# Tuning an antibody Fv against a DUF4160 protein

The target, a DUF4160 domain-containing protein from Gammaproteobacteria: MPSISMFYGLIVYMYFRDNRQHKLPHIHVRYQDEEVVVSISDGDVLEGRIPPAKMKLLQAWIELHKEELVADWALAATGEQPYKIEPLR

The starting antibody Fv: VH: EVQLVQSGAEVKKPGESLKISCKGSGYDFTYDVIGWVRQMPGKGLEWMGIILLEFGNTRYSPSFQGQVTISADKSITTAYLQWSSLKASDTAMYYCARYDVWGGPAEITLWGQGTLVTVSS VL: DIVMTQTPLSSPVTLGQPASISCRSSQSLQNEFGINLLSWLQQRPGQPPRLLIYEASNRASGVPDRFSGSGAGTDFTLKISRVEAEDVGVYYCMQSGSGPRTFGGGTKVEIK

Structure prediction before any mutation:
Amino acid sequence: MPSISMFYGLIVYMYFRDNRQHKLPHIHVRYQDEEVVVSISDGDVLEGRIPPAKMKLLQAWIELHKEELVADWALAATGEQPYKIEPLR
Amino acid sequence: EVQLVQSGAEVKKPGESLKISCKGSGYDFTYDVIGWVRQMPGKGLEWMGIILLEFGNTRYSPSFQGQVTISADKSITTAYLQWSSLKASDTAMYYCARYDVWGGPAEITLWGQGTLVTVSS
Amino acid sequence: DIVMTQTPLSSPVTLGQPASISCRSSQSLQNEFGINLLSWLQQRPGQPPRLLIYEASNRASGVPDRFSGSGAGTDFTLKISRVEAEDVGVYYCMQSGSGPRTFGGGTKVEIK
């Protein structure tokens, strides 16, 4: 389970071959005891939740790094190691 | 119709360069992954590597790292496999293949027809 | 690299009878979600490979239900419940769990 970035207490994960309910490009994000699954294309919540202030930070980061996230998804979906992505500053 | 169409068969001499192509059509391949697979005469399948068509990033099998170059031209949805100096041992059928990473099973679901490369003096 | 060992090398079968092909990996193909990242491919004579089974047991679109996959971890099986003339060809297992994809050596299914 590779983490691809960490910032403001958020840990962003992208799983190899993640074929559960969400087949479209997505990331898993953990904050303390909470987890959210978020679409890469629009930043929408697919499952779970994190505090709203953290969600705003996450969505900004997704928009800034969308192309990198899509490339990482293509790698992870095919079983290849995704790149680390620059944290939100 | 979703297809991968490969360039035609090649007959080459050792030491010559070669670039073969794999063009996707009938679908938006923008974020798809194209892989290359070798099949030597009478032998099984060997995975060579992949390219992210939109971004140009590649991953190679260790057996093929430094032996071939995988590249792409996203403006025409085409991936390439290239040798700078062919050897007789490069004689094989070469397939391109598509990973359906956009809502699909993330497996090779589509194969090109193959390009036969024959390298002989 | 994950080594894939496939048996038998050749499986001559009478029309209408079952066939069974085994694939063993040098390490587990199961990911963190319990998904077994093993595929089965069919290559008919003179044709490119075709995906039959993905994730050990899921049939690809358009694949007849006489094909079934089973197994987990390091041991996998492809079964053809009733072999038809169109099933002649070479069958490969392929792993996509870790590192470069690797294939089994192939099993030739033929009508005797």
């Amino acid at each position: 389970m590779p983490s691809i970035s960490m910032f403001y207490g958020l840990i962003v994960y992208m799983y190899f071959r993640d074929n559960r309910q969400h087949k479209l490009p997505h990331i898993h994000v953990r904050y303390q005891d909470e987890e959210v699954v978020v679409s890469i294309s629009d930043g929408d919540v697919l499952e779970g939740r994190i505090p709203p202030a953290k969600m705003k930070l996450l969505q900004a980061w997704i928009e800034l790094h969308k192309e990198e996230l899509v490339a990482d998804w293509a790698l992870a979906a095919t079983g290849e190691q995704p790149y680390k992505i620059e944290p939100l500053r | 119709e979703v297809q991968l169409v490969q360039s035609g068969a090649e007959v080459k001499k050792p030491g010559e360069s070669l670039k073969i192509s794999c063009k996707g059509s009938g679908y938006d391949f923008t974020y798809d992954v194209i892989g290359w697979v070798r099949q030597m005469p009478g032998k099984g399948l060997e995975w060579m590597g992949i390219i992210l068509l939109e971004f140009g990033n590649t991953r190679y099998s260790p057996s093929f790292q430094g032996q071939v170059t995988i590249s792409a031209d996203k403006s025409i949805t085409t991936a390439y496999l290239q040798w700078s100096s062919l050897k007789a041992s490069d004689t094989a059928m070469y397939y391109c293949a598509r990973y359906d990473v956009w809502g699909g099973p993330a497996e090779i679901t589509l194969w090109g027809q193959g390009t036969l490369v024959t390298v002989s003096s | 690299d994950i080594v894939m060992t496939q048996t038998p090398l050749s499986s001559p079968v009478t029309l209408g009878q079952p066939a069974s092909i085994s694939c063993r990996s040098s390490q587990s193909l199961q990911n963190e979600f319990g998904i077994n990242l093993l595929s089965w491919l069919q290559q008919r004579p003179g044709q490119p490979p075709r995906l039959l089974i993905y994730e050990a047991s899921n049939r690809a679109s358009g694949v007849p239900d006489r094909f079934s996959g089973s197994g987990a971890g390091t041991d996998f099986t492809l079964k053809i419940s009733r072999v038809e003339a169109e099933d002649v060809g070479v069958y490969y297992c392929m792993q996509s769990g870790s590192g470069p994809r690797t294939f089994g050596g192939g099993t030739k299914v033929e009508i005797k």

The site includes a target helix, whose A71, A74, L75 and A77 offer a nonpolar surface, and more polar loops around R17 and E80. Initially, CDR-H2 and CDR-H3 cover the helix, while CDR-L1 meets the R17 loop.

Antibody residues are marked HC (heavy chain) or LC (light chain) and numbered sequentially along each chain; unmarked residues are the target's. Every structure and outcome here is predicted, and no binding was measured. Each variant is built on the baseline, the best design so far.

## HC G104D and LC G97F

Neither glycine has a steady target contact. What happens when both acquire side chains?

Result: Computed binding is about level, and the baseline stays. HC D104 forms a salt bridge with K23, and LC F97 grazes G79. Losses elsewhere, including the HC E107 bridge to R17, may offset these additions.

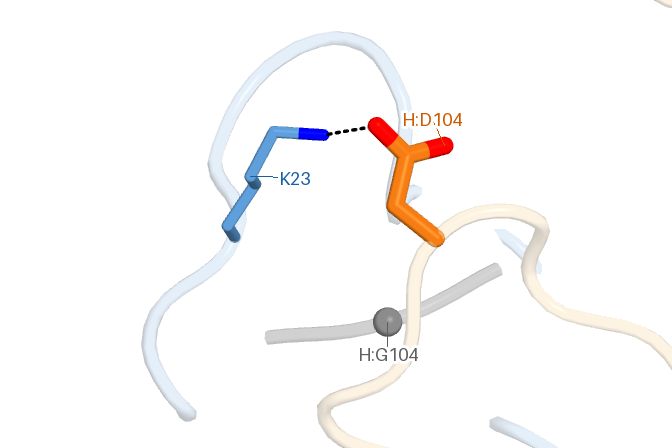
HC G104D beside K23, with the old side chain gray, the new one orange and target residues blue. Each close-up shows one of several predicted models, with close polar atoms joined by dashes; some don't hold up in repeat predictions, and the text doesn't count them.

## HC I50V, HC Y99H, HC V101I and LC N31F

HC I50 rests against E80, HC Y99 against T78, and HC V101 against A74 and A77, while LC N31 brushes F16 and R17. How does reshaping all four play out?

Result: The variant underperforms badly in silico. It has no reliable pose, so contacts cannot tell us why.

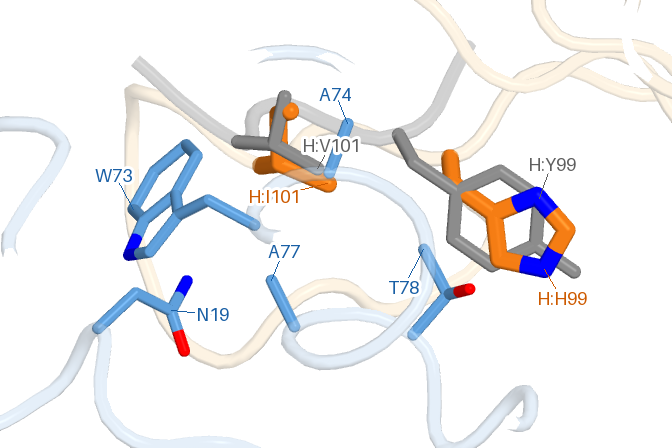
HC V101I and HC Y99H with W73, A74, A77 and T78.

## HC R59Y, HC A106K, LC E32V and LC G99K

HC R59 hydrogen-bonds to Y83 and the Q81 backbone. HC A106 meets A77, LC E32 meets Y15, and LC G99 grazes E80. Does redistributing charge here help?

Result: The predicted loss is large, and the binder's placement is uncertain. Losing arginine's hydrogen bonds could contribute, but no change is isolated.

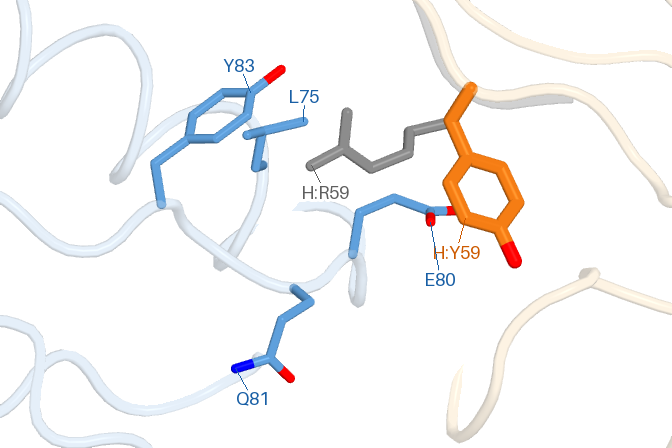
HC R59Y, overlaid on the earlier pose, with L75, E80, Q81 and Y83.

## HC I50T and HC W102M

HC I50 contacts E80, and HC W102 lies against P25 and V70. What do a small polar threonine and a flexible methionine do instead?

Result: Computed binding goes down sharply, with no dependable pose. Both changes remove nonpolar surface, which may matter for packing.

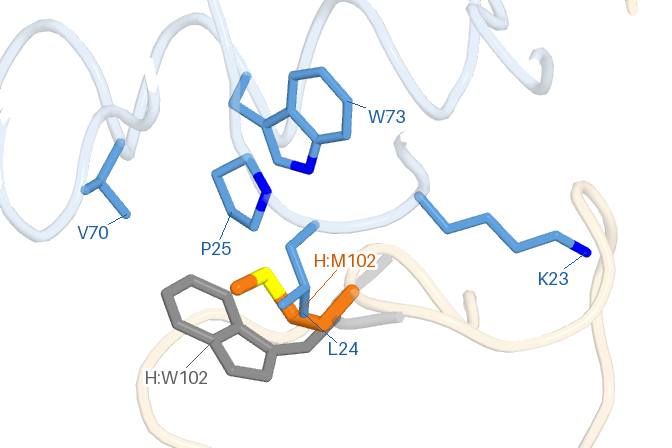
HC W102M, overlaid on the earlier pose, near P25, V70 and W73.

## HC G103S and LC L37I

HC G103 skims K23 and L24, and LC L37 leans on R17. Do an added hydroxyl and a shifted branch matter?

Result: The prediction hardly moves, and neither change is kept. LC I37 preserves the R17 contact, plausibly because its size matches leucine's, while HC S103 finds no steady partner.

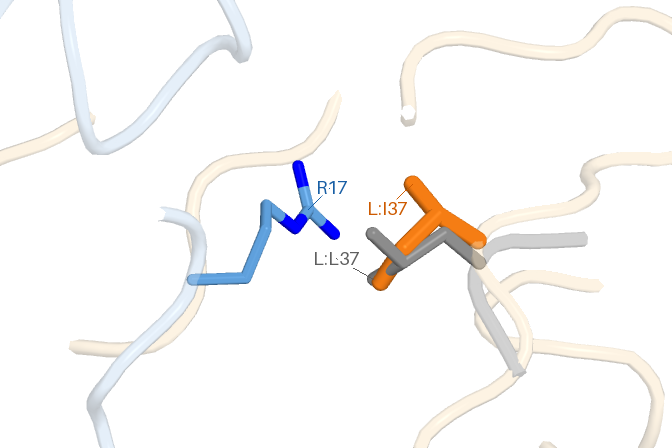
LC L37I beside R17.

## HC R59N and LC S96D

HC R59 reaches L75, E80, Q81 and Y83, while LC S96 hydrogen-bonds to R17. What if the first shortens and the second turns acidic?

Result: The pair is predicted to destabilize the complex, and no trustworthy pose emerges. Aspartate could in principle pair with R17, but asparagine probably lacks the reach of HC R59.

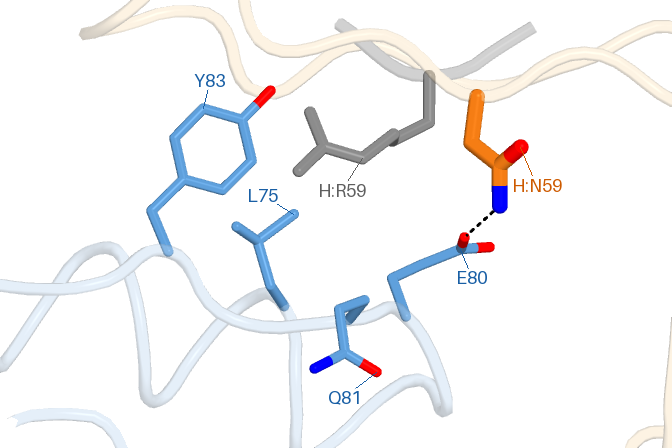
HC R59N with L75, E80, Q81 and Y83.

## HC N57I and HC G104D

HC N57 touches and hydrogen-bonds to Y83; HC G104 has no regular partner. How does aspartate fare when paired with a nonpolar replacement for the asparagine?

Result: This variant outperforms in silico and becomes the baseline. HC I57 lies against Y83 without the hydrogen bond, HC D104 only grazes K23, and LC G99 gains a backbone hydrogen bond with G79. Isoleucine may suit the aromatic surface, though it is never tested alone.

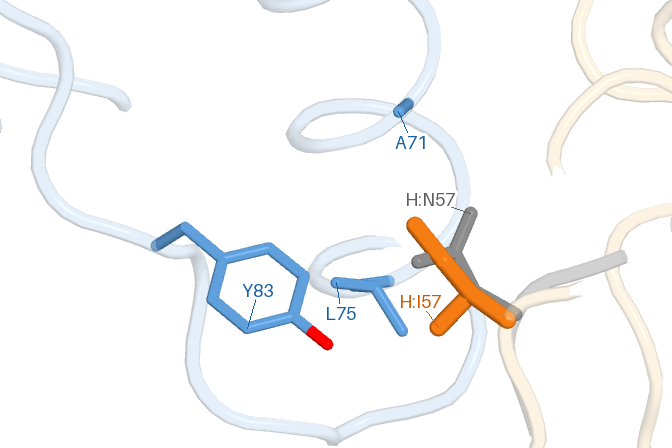
HC N57I with A71, L75 and Y83.

## HC I50P and LC F33W

HC I50 now meets T78, and LC F33 covers Y15, D18 and N19. What follows from a proline and a larger ring?

Result: A large predicted loss follows. LC W33 hydrogen-bonds to D18 and reaches Q21 but leaves Y15, while HC P50 meets E80. Proline may distort the strand supporting CDR-H2.

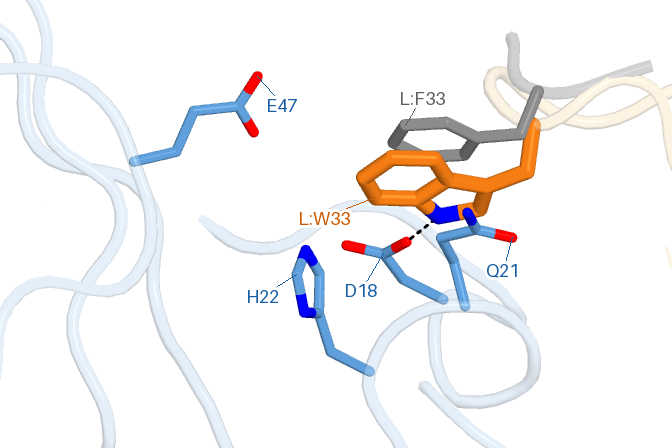
LC F33W near D18 and Q21, with the old binder overlaid on the new pose.

## HC F55R and LC N31D

HC F55 lies across E67 and A71, and LC N31 hydrogen-bonds to the R17 backbone. Are charged side chains a better match?

Result: Computed binding goes down. LC D31 forms a salt bridge with R20, but HC R55 merely brushes E67, E68 and A71. The lost ring packing may outweigh the new charge pair.

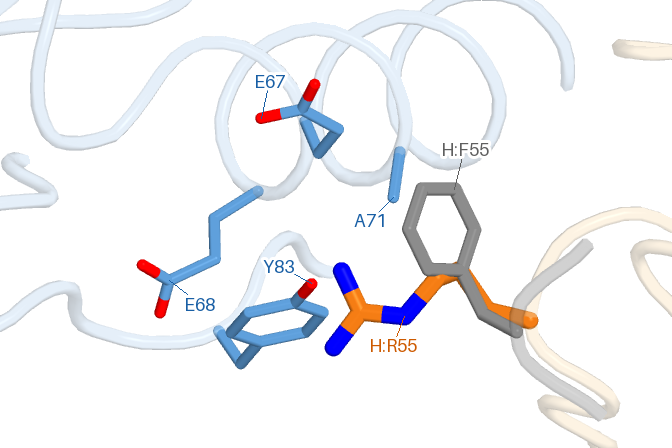
HC F55R with E67, E68, A71 and Y83.

## HC I50R, HC F55P, LC G99A and LC P100E

HC I50 contacts T78, and HC F55 contacts E67 and A71. LC G99 bonds to the G79 backbone, and LC P100 skims E80. How does the interface take these replacements?

Result: The variant underperforms in silico. HC R50 forms a salt bridge with E80, but HC P55 scarcely reaches A71. LC A99 trades the G79 bond for contact with E80, and LC E100 has no steady partner. Reduced helix packing is one possible cause.

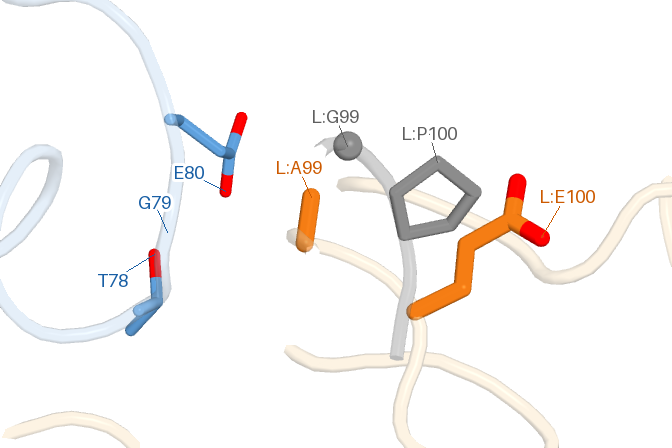
LC G99A and LC P100E with T78, G79 and E80.

## HC F55K and LC E55D

HC F55 sits against E67 and A71, while LC E55 forms a salt bridge with R17. What do a lysine and a shorter acid offer?

Result: They are predicted to destabilize the complex. HC K55 pairs with E67 but gives up A71, and LC D55 loses R17, probably through shorter reach.

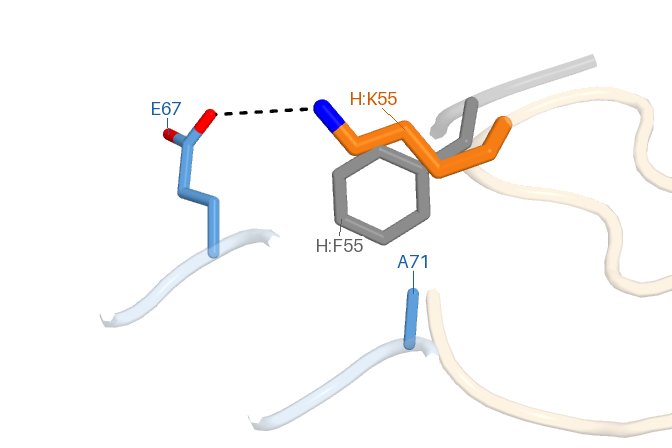
HC F55K with E67 and A71.

## HC Y99R and LC F33Y

HC Y99 lightly touches A77, and LC F33 rests on Y15, D18 and N19. Is extra hydrogen-bonding capacity useful here?

Result: The outcome is a predicted loss. HC R99 presses against A77 and bonds to its backbone, while LC Y33 covers Y15, R17 and D18. These contacts do not explain the decline.

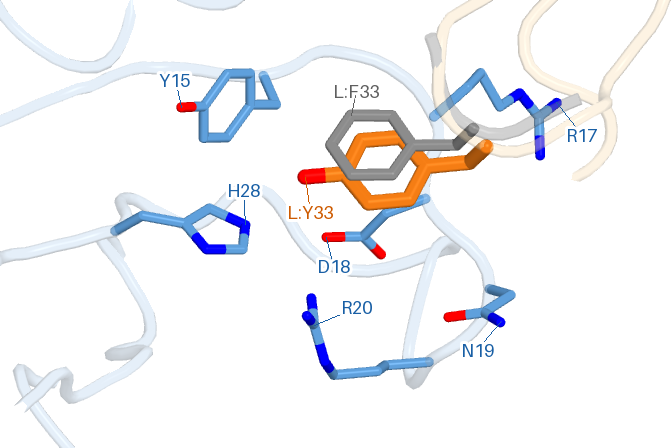
LC F33Y with Y15, R17, D18 and N19.

## HC A106I and LC R101F

HC A106 touches F16, and its backbone bonds to R17. LC R101 skims A77 and T78. What happens when both become more hydrophobic?

Result: Computed binding goes up, and both changes enter the baseline. HC I106 keeps the backbone bond, and LC F101 settles against T78. Better packing and less positive charge near R17 are both plausible reasons.

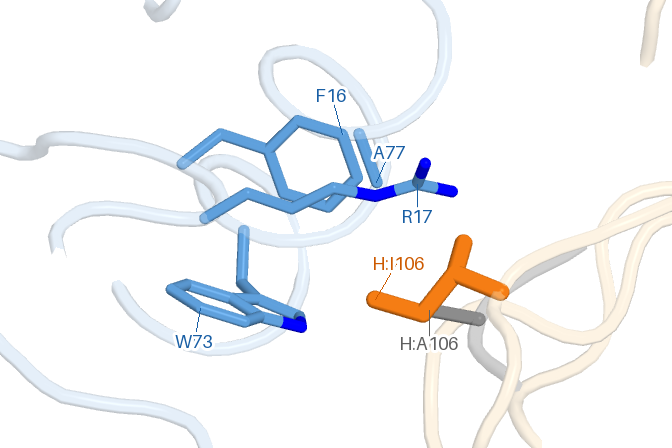
HC A106I with F16, R17, W73 and A77.

## HC V101E, LC N31F, LC F33Y and LC S98H

HC V101 sits on A74 and A77, and LC F33 on Y15, R17 and D18. LC N31 grazes F16 and R17, as LC S98 does G79. Do larger residues suit these spots?

Result: The variant underperforms by a wide margin in silico and cannot be placed reliably. A charge facing the helix's alanines may be costly, although the light-chain changes could also contribute.

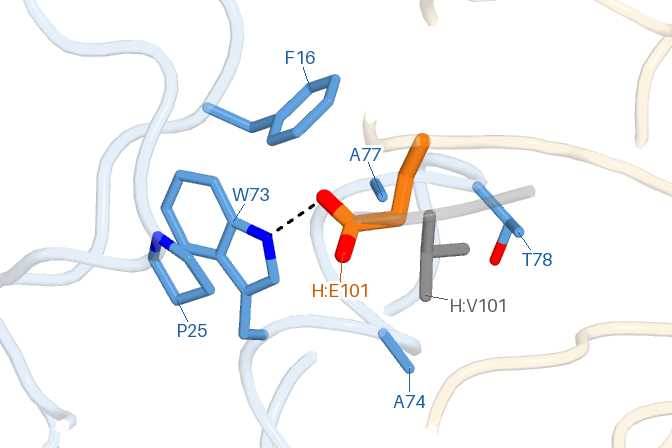
HC V101E with W73, A74, A77 and T78.

## HC Y99I, LC G97L, LC S98E and LC F101R

HC Y99 bonds to the A77 backbone and, like LC F101, contacts T78. LC G97 and LC S98 brush G79. What if arginine returns with new neighbors?

Result: Computed binding is essentially unchanged, so the baseline stands. HC I99 retains T78, LC L97 and LC E98 make only glancing contacts, and LC R101 puts its charge near R17. Contacts gained by CDR-H2 may compensate for that repulsion.

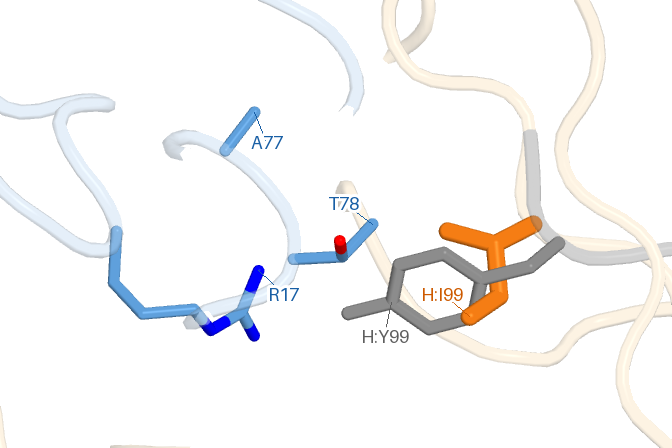
HC Y99I with R17, A77 and T78.

## HC I50L, HC V101D, HC D104Q and LC G99H

HC I50 meets T78, and HC V101 meets A74 and A77. HC D104 now forms a salt bridge with K23, and LC G99 bonds to G79. How does a variant that relocates the acid fare?

Result: It is predicted to destabilize the complex greatly, leaving no credible pose. Aspartate may be poorly suited to the nonpolar helix face, but the four effects cannot be separated.

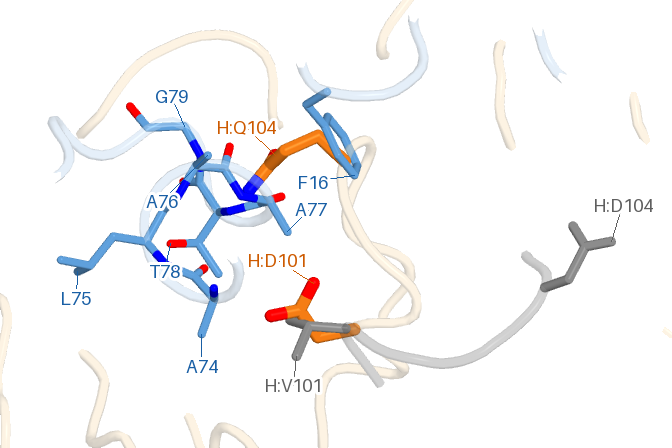
HC V101D and HC D104Q, overlaid on the earlier pose, near A74, A77 and T78.

## HC L53I and HC I106R

HC L53 has no consistent target contact, and HC I106 bonds through its backbone to R17. What does arginine's longer reach bring?

Result: Computed binding drops. HC R106 lies against F16 and W73 and bonds to the K23 backbone, while HC I53 stays out of contact. Losing the R17 bond or partly burying a charge may cost more than the new contacts return.

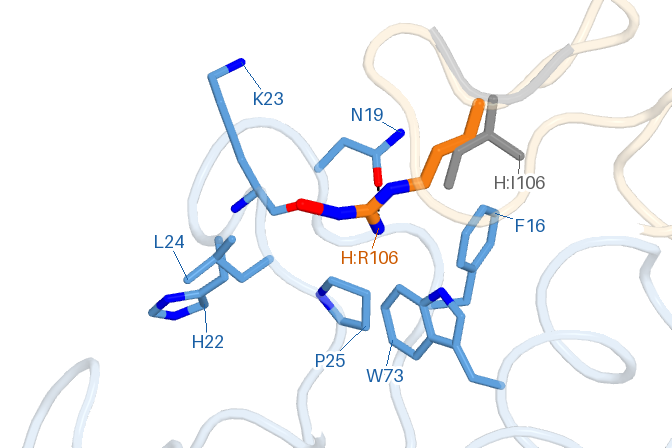
HC I106R with F16, K23 and W73.

## HC Y99I, HC D100S, LC G97F and LC F101W

HC Y99 bonds to A77 and shares T78 with LC F101. HC D100 has no steady partner, and LC G97 skims G79. What comes of shifting aromatic bulk to the light chain and removing an acid?

Result: A predicted gain makes this the baseline. LC W101 rests on T78 and hydrogen-bonds to its backbone. HC I99 and LC F97 touch the target only lightly, and HC S100 makes no lasting contact. Tryptophan's ring NH, which phenylalanine lacks, may help, but the credit belongs to the set.

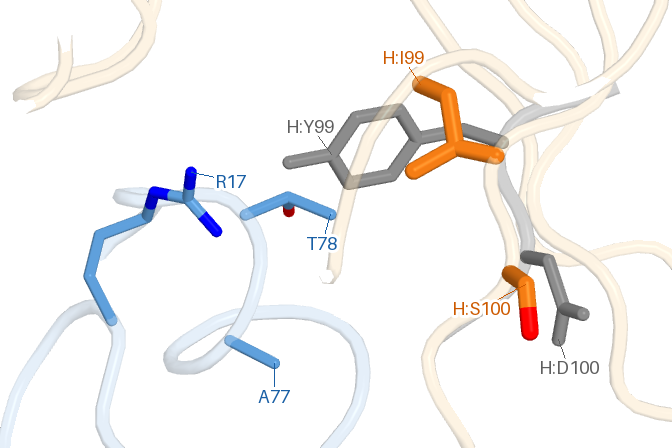
HC Y99I and HC D100S with R17, A77 and T78.

## The resulting design

The best design far outperforms the start in silico. It carries HC N57I, HC Y99I, HC D100S, HC G104D, HC A106I, LC G97F and LC R101W.

Its sequence: VH: EVQLVQSGAEVKKPGESLKISCKGSGYDFTYDVIGWVRQMPGKGLEWMGIILLEFGITRYSPSFQGQVTISADKSITTAYLQWSSLKASDTAMYYCARISVWGDPIEITLWGQGTLVTVSS VL: DIVMTQTPLSSPVTLGQPASISCRSSQSLQNEFGINLLSWLQQRPGQPPRLLIYEASNRASGVPDRFSGSGAGTDFTLKISRVEAEDVGVYYCMQSFSGPWTFGGGTKVEIK

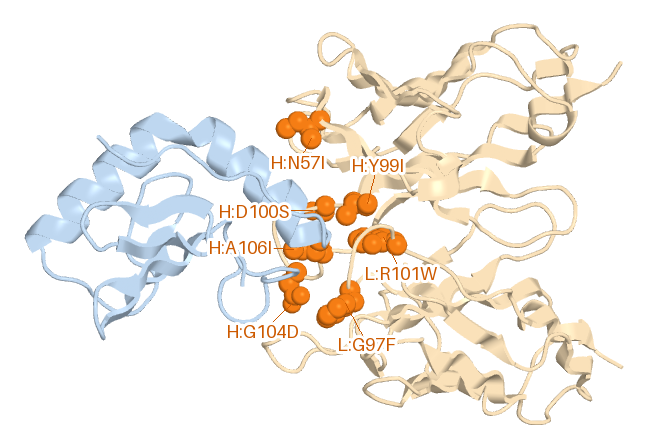
The whole final complex, with the target pale blue, the binder pale orange and side chains that differ from the start as orange spheres.

## What this target wants

Along the helix, the predictions favor nonpolar side chains: HC L52 and HC F55 around A71, HC I57 against L75 and nearby Y83, and compact HC V101 on A74 and A77. At its edges, they favor HC W102 on P25, LC W101 on T78, and the long hydrogen-bonding HC R59 reaching Q81 and Y83. LC G99 supplies a backbone bond to G79.

Around R17, the favored partners are uncharged. HC I106 and LC L37 provide packing, LC N31 and LC S96 provide hydrogen bonds, and LC F33 covers Y15 and D18.

The predictions argue against an acid at HC position 101 or arginine at HC position 106. Every variant replacing HC I50, HC F55, HC R59, HC V101, LC N31, LC F33 or LC G99 also underperforms in silico, though always with other changes present. New salt bridges repeatedly fail to rescue variants lacking HC F55, so the modelled preference is to preserve packing before adding charge pairs.